Substitutions in a Minibinder Against a Cryptophyte Ubiquitin-Like Domain

The binder covers a patch of beta strands and adjoining loops on a ubiquitin-like domain-containing protein from Cryptophyceae. This surface mixes nonpolar side chains with polar and charged ones. All structures and outcomes here are computed, and no experiment supports the verdicts on binding.

Target sequence: MTQKQYTVKFLFADATTIEQTFQLDITVLGAKQQLISSWPAAKSPAPTPDELKMIYNGKFLENIKTFQDYKVPDGTLVNMHLQPTPSQKSASANTTAAKPISEEGRCCIVS

Starting minibinder, 85 residues: DNYSGWRWVFNFDYVTLVLRRVGKRLLLRLIDKKSGRVLHREIVSSERELRRFMERIKGFLGVSDKDFEYFIDYMAQILRYVRAN

Co-folded model of the target and the binder:
């Protein structure tokens, strides 16, 4: 392969797009890290790589693989999807269905 | 581009799945890549309807069960966005 880079347009669930270029040996993880390092302010907060799903050709791309592994074409604009996991405000430590387990060893009820 | 109408295009090996916003609903069209024909179409307004349609067309997608579930989760996010905005 002799092309110099990938050019990728990413579509989000809200129909907005960003465009980014990547070197030919880029890993999926590296691409995610690059996207995160320049993450749009309008989509704050930036996700971690594990919180960011990248979709190409009906497949969710695995961090340890490369764009080459997925046969992403270079030299032409490629469309992919990005799905950041919605930010969870510190997952509630309170259980909302707090069934108080009373300690008599039954599940359940009030408890 | 043709995304100005709030369209999401998902390419698979043999079909393309196109989602388009219609008000607070999504129009889903499964298109055969070779012929260009629409194999299935449906307007959905709930996650239950979305899953029902996706299960109906699963055999055309050629994806693993894991990727299918992840894909449904992403499309559910699109539907929630469309319903909320």
């Amino acid at each position: 392969m002799t092309q110099k880079q990938y050019t990728v347009k990413f579509l989000f669930a809200d129909a907005t797009t960003i465009e980014q270029t990547f070197q030919l040996d880029i890993t999926v993880l590296g691409a995610k890290q690059q996207l995160i390092s320049s993450w749009p302010a309008a989509k704050s907060p930036a996700p971690t790589p594990d919180e960011l799903k990248m979709i190409y050709n009906g497949k969710f791309l695995e961090n340890i693989k490369t764009f080459q592994d997925y046969k992403v074409p270079d030299g032409t604009l490629v469309n992919m999807h990005l799905q950041p996991t919605p930010s969870q405000k510190s997952a509630s430590a309170n259980t909302t269905a707090a069934k108080p387990i009373s300690e008599e060893g039954r599940c359940c009820i009030v408890s | 581009d043709n995304y100005s109408g709030w369209r999401w295009v998902f390419n698979f090996d043999y079909v393309t799945l196109v989602l388009r916003r219609v008000g607070k609903r999504l129009l889903l069209r499964l298109i055969d890549k070779k012929s260009g024909r629409v194999l299935h179409r449906e307007i959905v307004s709930s996650e239950r309807e979305l899953r029902r349609f996706m299960e109906r067309i699963k055999g055309f997608l050629g994806v693993s069960d894991k990727d299918f579930e992840y894909f449904i989760d992403y499309m559910a996010q699109i539907l929630r966005y469309v319903r909320a905005n």

The binder meets the target mainly through its first strand, the loop that follows, and its second helix. Each round alters the best design so far, called the incumbent, and is judged against it.

Q: In round 1, what does N11→E do in the binder's first strand?

A: It is predicted to be harmless, and the incumbent stays. Both residues hydrogen-bond to target G58, backbone to backbone, a link that a new side chain need not disturb.

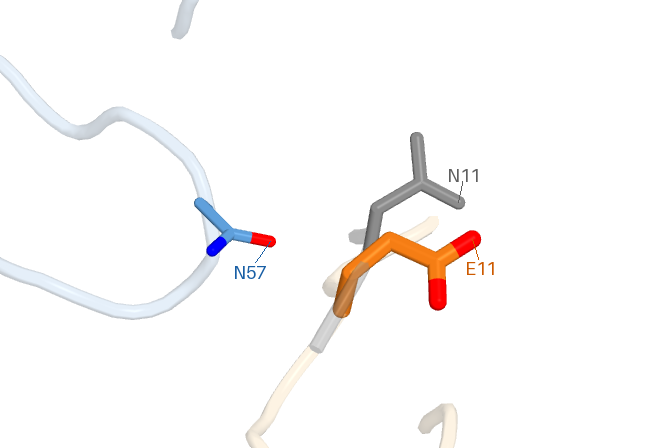
N11→E near target N57, with the old side chain gray, the new one orange and the target's residues blue. In every panel, a dashed line is a polar contact in that particular model; the text goes by what most predictions agree on, which may be fewer bonds.

Q: How does I78→Y, in the second helix, fare in round 2?

A: It is predicted to impair binding and is dropped. Binder I78 rests against target A13, whereas the variant cannot be placed reliably. A tyrosine ring may be too bulky so near the target's loop.

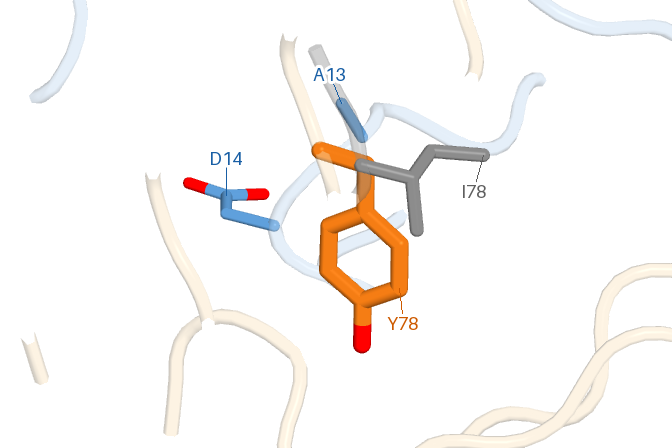
I78→Y near target A13 and D14, with the variant laid onto the incumbent's pose.

Q: Round 3 makes Y74→S in the same helix. What follows?

A: The variant is expected to be a weaker binder, so tyrosine stays. Binder Y74 lies against target A13, I55, H81 and Q83, and hydrogen-bonds to H81 and the L11 backbone. Serine is probably too short to reach these partners, and the variant's pose is uncertain.

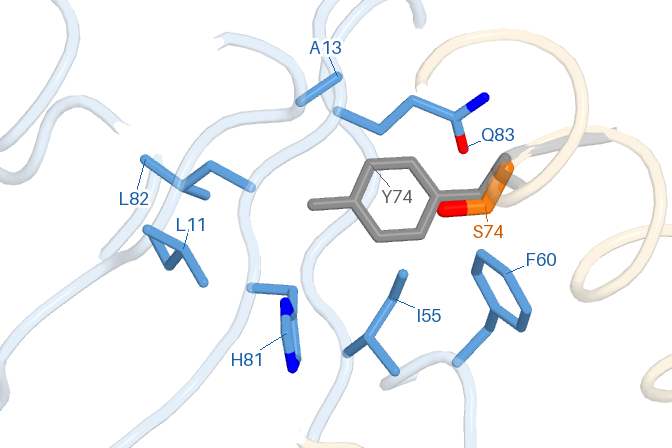
Y74→S laid onto the incumbent's pose, among target residues including L11, A13, I55, H81 and Q83.

Q: What about Y70→D, a turn earlier in that helix, in round 4?

A: Predicted binding is about the same, and the incumbent stands. Binder Y70 leans on target K53 and F60. In a shifted pose, aspartate still contacts F60 and forms a salt bridge with K53, which may offset the missing ring.

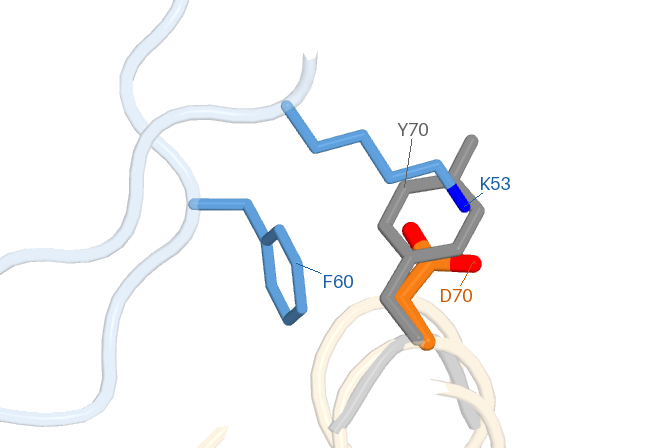
Y70→D beside target K53 and F60, with the old binder laid onto the new pose.

Q: Round 5 puts V9→P in the first strand. What is the effect?

A: It is predicted to improve binding greatly, giving a new incumbent. Proline keeps valine's backbone hydrogen bond to target H81, and binder N11 gains a hydrogen bond to target N57. Proline's ring restricts the backbone and may hold this stretch in a shape that suits the target.

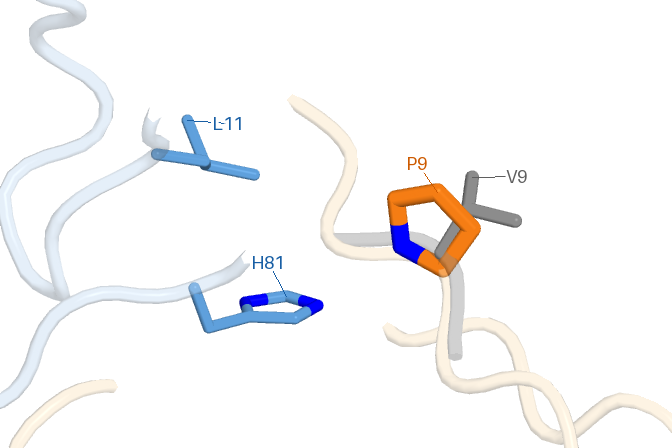
V9→P beside target L11 and H81.

Q: What does the neighboring substitution W8→G do in round 6?

A: It is predicted to be very harmful and is discarded. Binder W8 covers target L11, A13 and A15 and hydrogen-bonds to the backbone of F12 and A13. Glycine has no side chain to cover that surface, which probably explains why no dependable pose emerges.

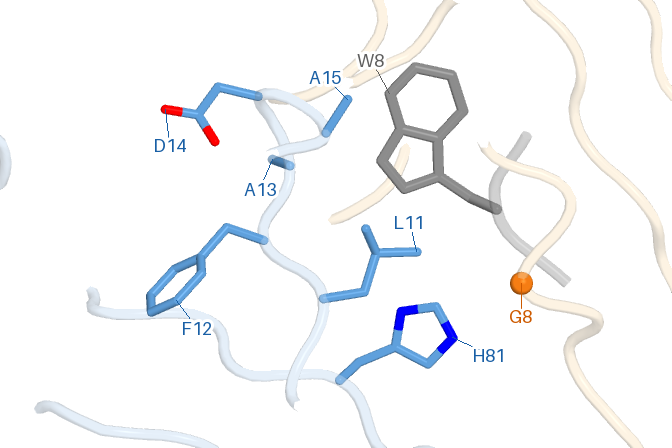
W8→G laid onto the incumbent's pose, near target L11 through A15 and H81.

Q: Round 7 pairs P9→I in the strand with Y81→F in the second helix. How does the pair do?

A: The variant is expected to be a much weaker binder and is set aside. The pose shifts, though isoleucine keeps the backbone bond to target H81. Phenylalanine still touches target D14 but, lacking a hydroxyl, loses tyrosine's hydrogen bond to that residue's backbone. Either substitution, or both, could be responsible.

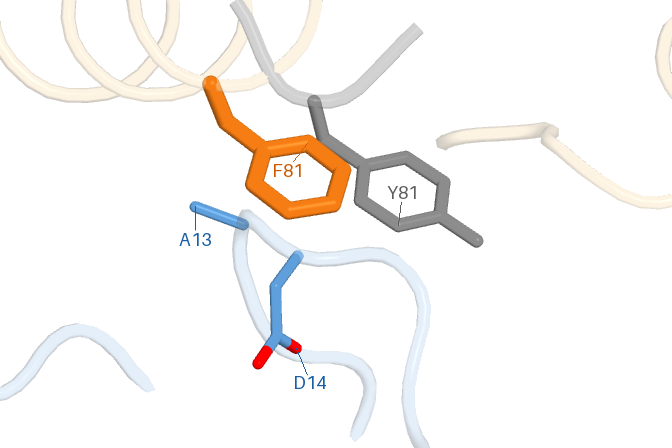
Y81→F beside target A13 and D14.

Q: What comes of combining W8→F in the strand with Y74→M in the helix in round 8?

A: Together they are predicted to impair binding severely, and neither is kept. The variant has no reliable placement. Both replacements are nonpolar but smaller, and lack the groups that tryptophan and tyrosine can offer the target backbone from L11 to A13. Their separate costs are unknown.

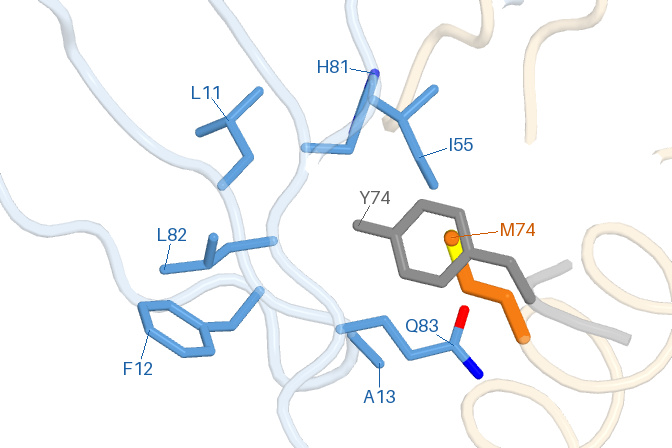
Y74→M among target residues including L11, A13, I55, H81 and Q83.

Q: In round 9, how does Y74→R fare alone?

A: It is predicted to be very harmful, so tyrosine remains. Arginine is long and can donate hydrogen bonds, yet the pose is again uncertain. Taken with serine and methionine, this suggests that the site by target I55 and H81 prefers a neutral, hydroxyl-tipped ring.

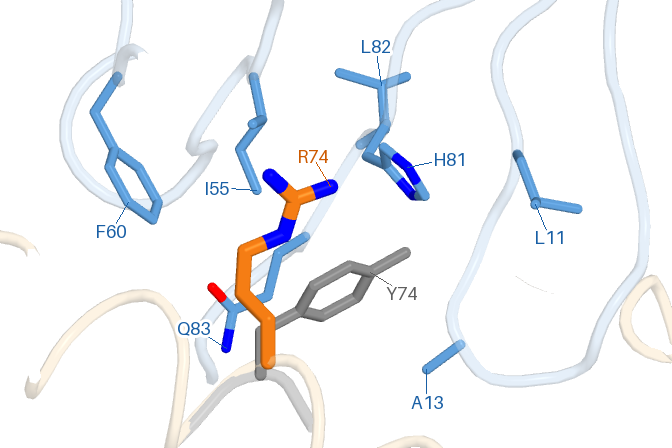
Y74→R laid onto the incumbent's pose, among target residues including L11, A13, I55, H81 and Q83.

Q: Round 10 tries P9→T in the first strand. What happens?

A: The variant is expected to be a far weaker binder, and proline stays. The backbone bond to target H81 survives, but binder N11 loses its bond to target N57. Valine, isoleucine and threonine all lack proline's ring, which fits the idea that backbone restraint matters here.

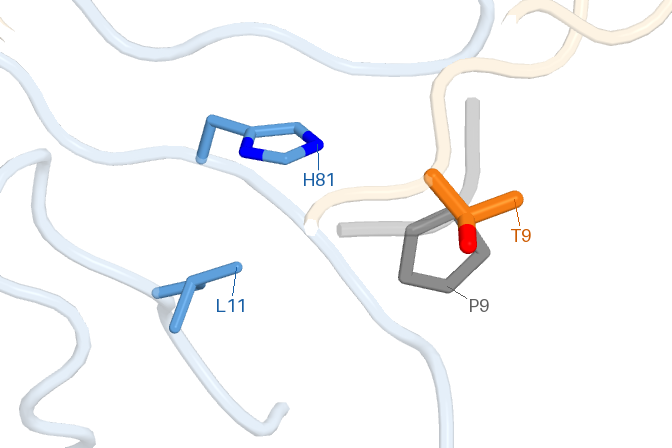
P9→T beside target L11 and H81.

Q: What does Q77→E, in the second helix, do in round 11?

A: It is predicted to be helpful and joins P9 in the incumbent. Glutamine simply touches target Q83, while glutamate hydrogen-bonds to it and reaches target A13. As the pose shifts, binder Y74 gains a bond to the backbone of target A13, and binder Y81 loses its bond to that of target D14. A carboxylate is a good acceptor for an amide, which may explain the gain.

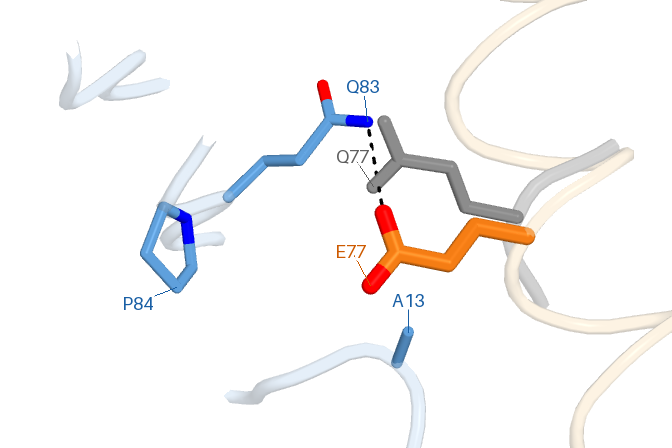
Q77→E near target A13, Q83 and P84.

Q: Round 12 makes F71→L in the same helix. How does it compare?

A: It is predicted to impair binding greatly, and the incumbent is unchanged. Binder F71 sits against target I55, G58 and F60, while the variant cannot be positioned with confidence. The smaller leucine may fill that space less well in this design.

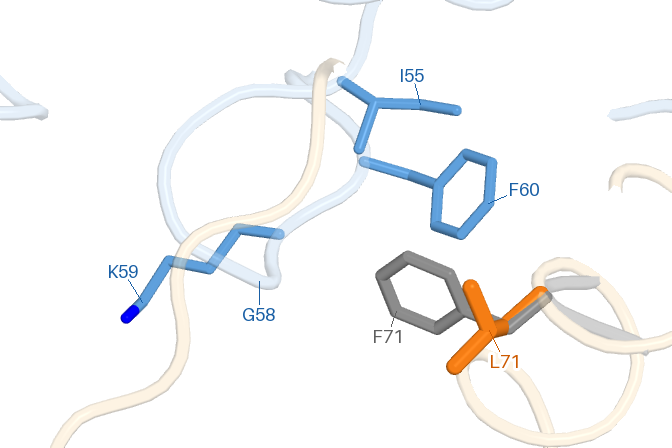
F71→L laid onto the incumbent's pose, near target I55, G58, K59 and F60.

Q: What is the effect of D13→P, in the loop after the first strand, in round 13?

A: It is predicted to be very harmful and is dropped. Binder D13 only grazes target N57, so lost contact hardly explains the result or the variant's uncertain pose. Proline may force an unsuitable shape on this loop.

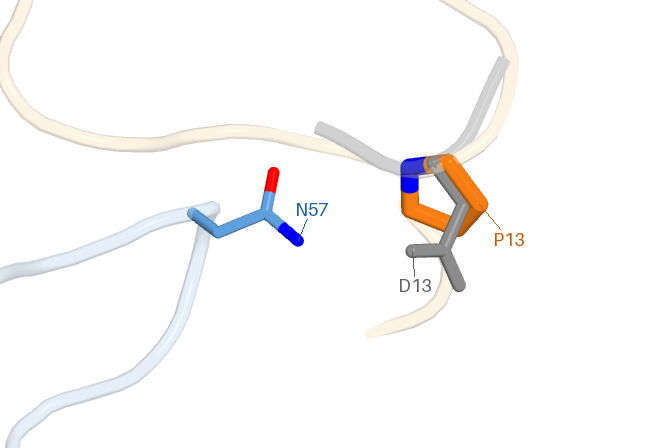
D13→P near target N57, with the variant laid onto the incumbent's pose.

Q: Round 14 combines R7→E in the strand with F71→L in the helix. What results?

A: The pair is predicted to improve binding, and both substitutions enter the incumbent. Binder residue 7 just brushes target L11 before and after, and leucine keeps only target F60 among phenylalanine's partners. The pose shifts: binder D13 hydrogen-bonds to target N57, binder V63 meets target G58, and binder Y3 leaves target L11. Only R7→E separates this variant from that of round 12, so it makes the difference when leucine is present, though its own contacts do not show why.

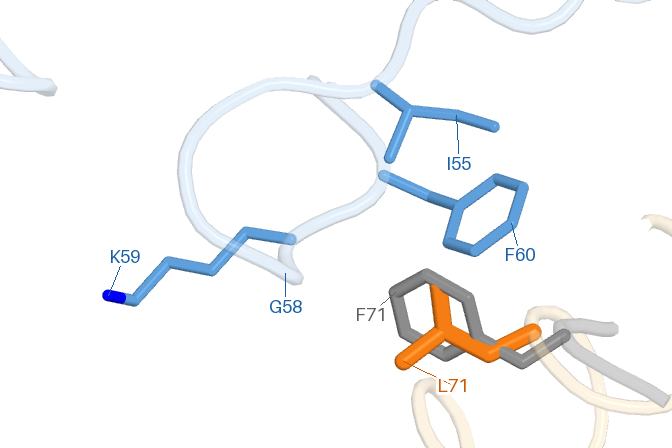
F71→L near target I55, G58, K59 and F60.

Q: In round 15, how do V63→L in a binder loop and D67→I in the second helix fare together?

A: The variant is expected to be a much weaker binder and is discarded. Leucine has only a glancing contact with target G58, where valine sits closely. Aspartate contacts target K59 and F60, but isoleucine keeps only F60. In the shifted pose, binder L71 also leaves F60, and binder D73 loses its hydrogen bond to target Q83. Added bulk or lost charge near the lysine could be to blame.

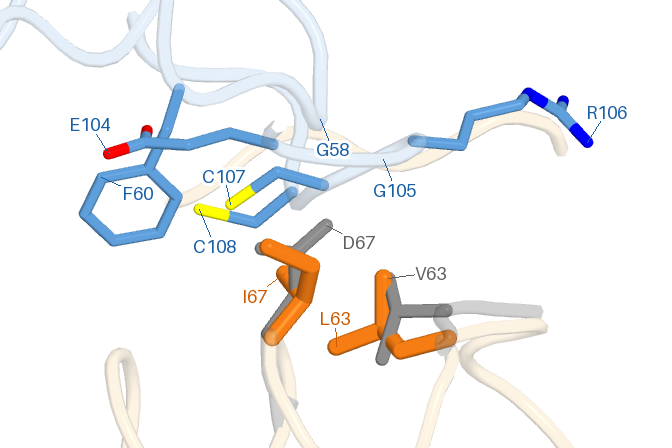
V63→L and D67→I with target residues including G58 and F60, the old binder laid onto the new pose.

Q: Round 16 makes Y81→M, late in the second helix. What does it do?

A: It is predicted to be harmless, and the incumbent keeps tyrosine. Methionine preserves the contact with target D14 and adds target A13. Tyrosine no longer hydrogen-bonds here, which may be why a flexible nonpolar chain serves about as well.

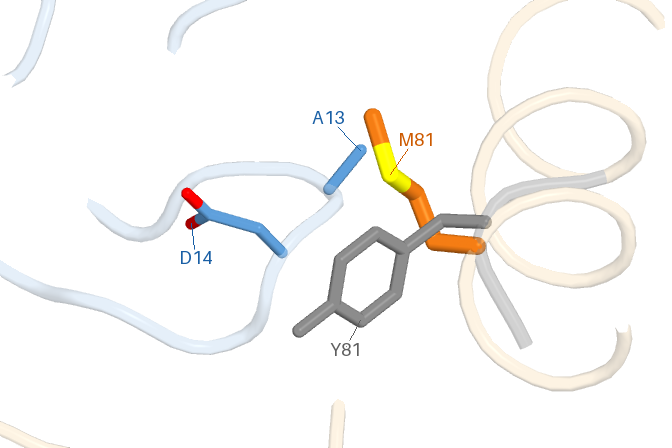
Y81→M beside target A13 and D14.

Q: What does F12→N, just after the first strand, do in round 17?

A: It is predicted to impair binding and is not kept. Binder F12 lies against target G58, whereas asparagine only skims target N57. Binder N11 also loses its bond to N57, and binder V63 its contact with G58. The ring probably covers the glycine and helps position these neighbors.

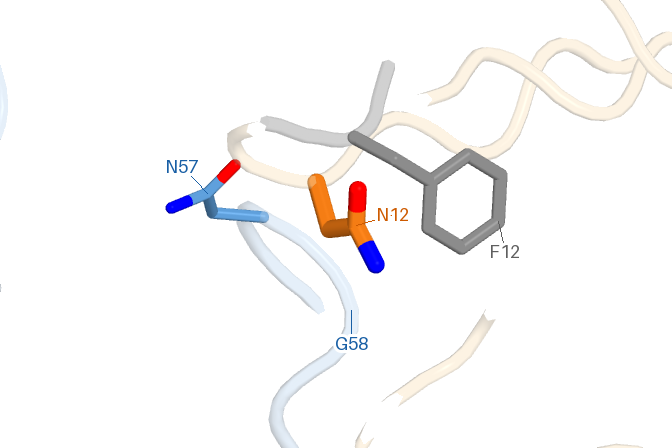
F12→N beside target N57 and G58.

The best design overall is the incumbent from round 14, carrying R7→E, V9→P, F71→L and Q77→E. It is expected to be a far stronger binder than the start, and its interface is modelled with confidence.

Final sequence: DNYSGWEWPFNFDYVTLVLRRVGKRLLLRLIDKKSGRVLHREIVSSERELRRFMERIKGFLGVSDKDFEYLIDYMAEILRYVRAN

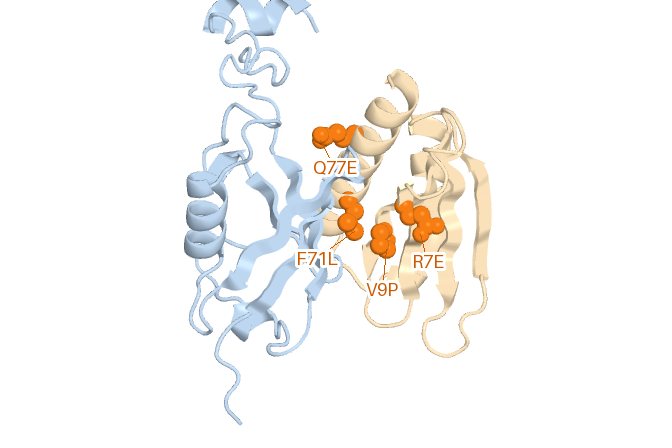
The final complex, with the target pale blue, the binder pale orange and the side chains that differ from the start as orange spheres.

For this target, the predictions favor an interface carried by binder W8 and Y74, large rings that combine surface cover with hydrogen bonds around target L11 to A15 and H81. They favor proline at binder position 9, phenylalanine at 12 over target G58, and glutamate at 77 facing target Q83. Isoleucine is preferred to the bulkier tyrosine at 78, and binder V63 and D67 are best kept beside the target's G58 to F60 loop. Binder positions 11, 70 and 81 tolerate glutamate, aspartate and methionine, respectively. The predictions disfavor shrinking binder W8 or Y74, putting arginine at 74, replacing P9, putting asparagine at 12 or proline at 13, and making F71→L without R7→E.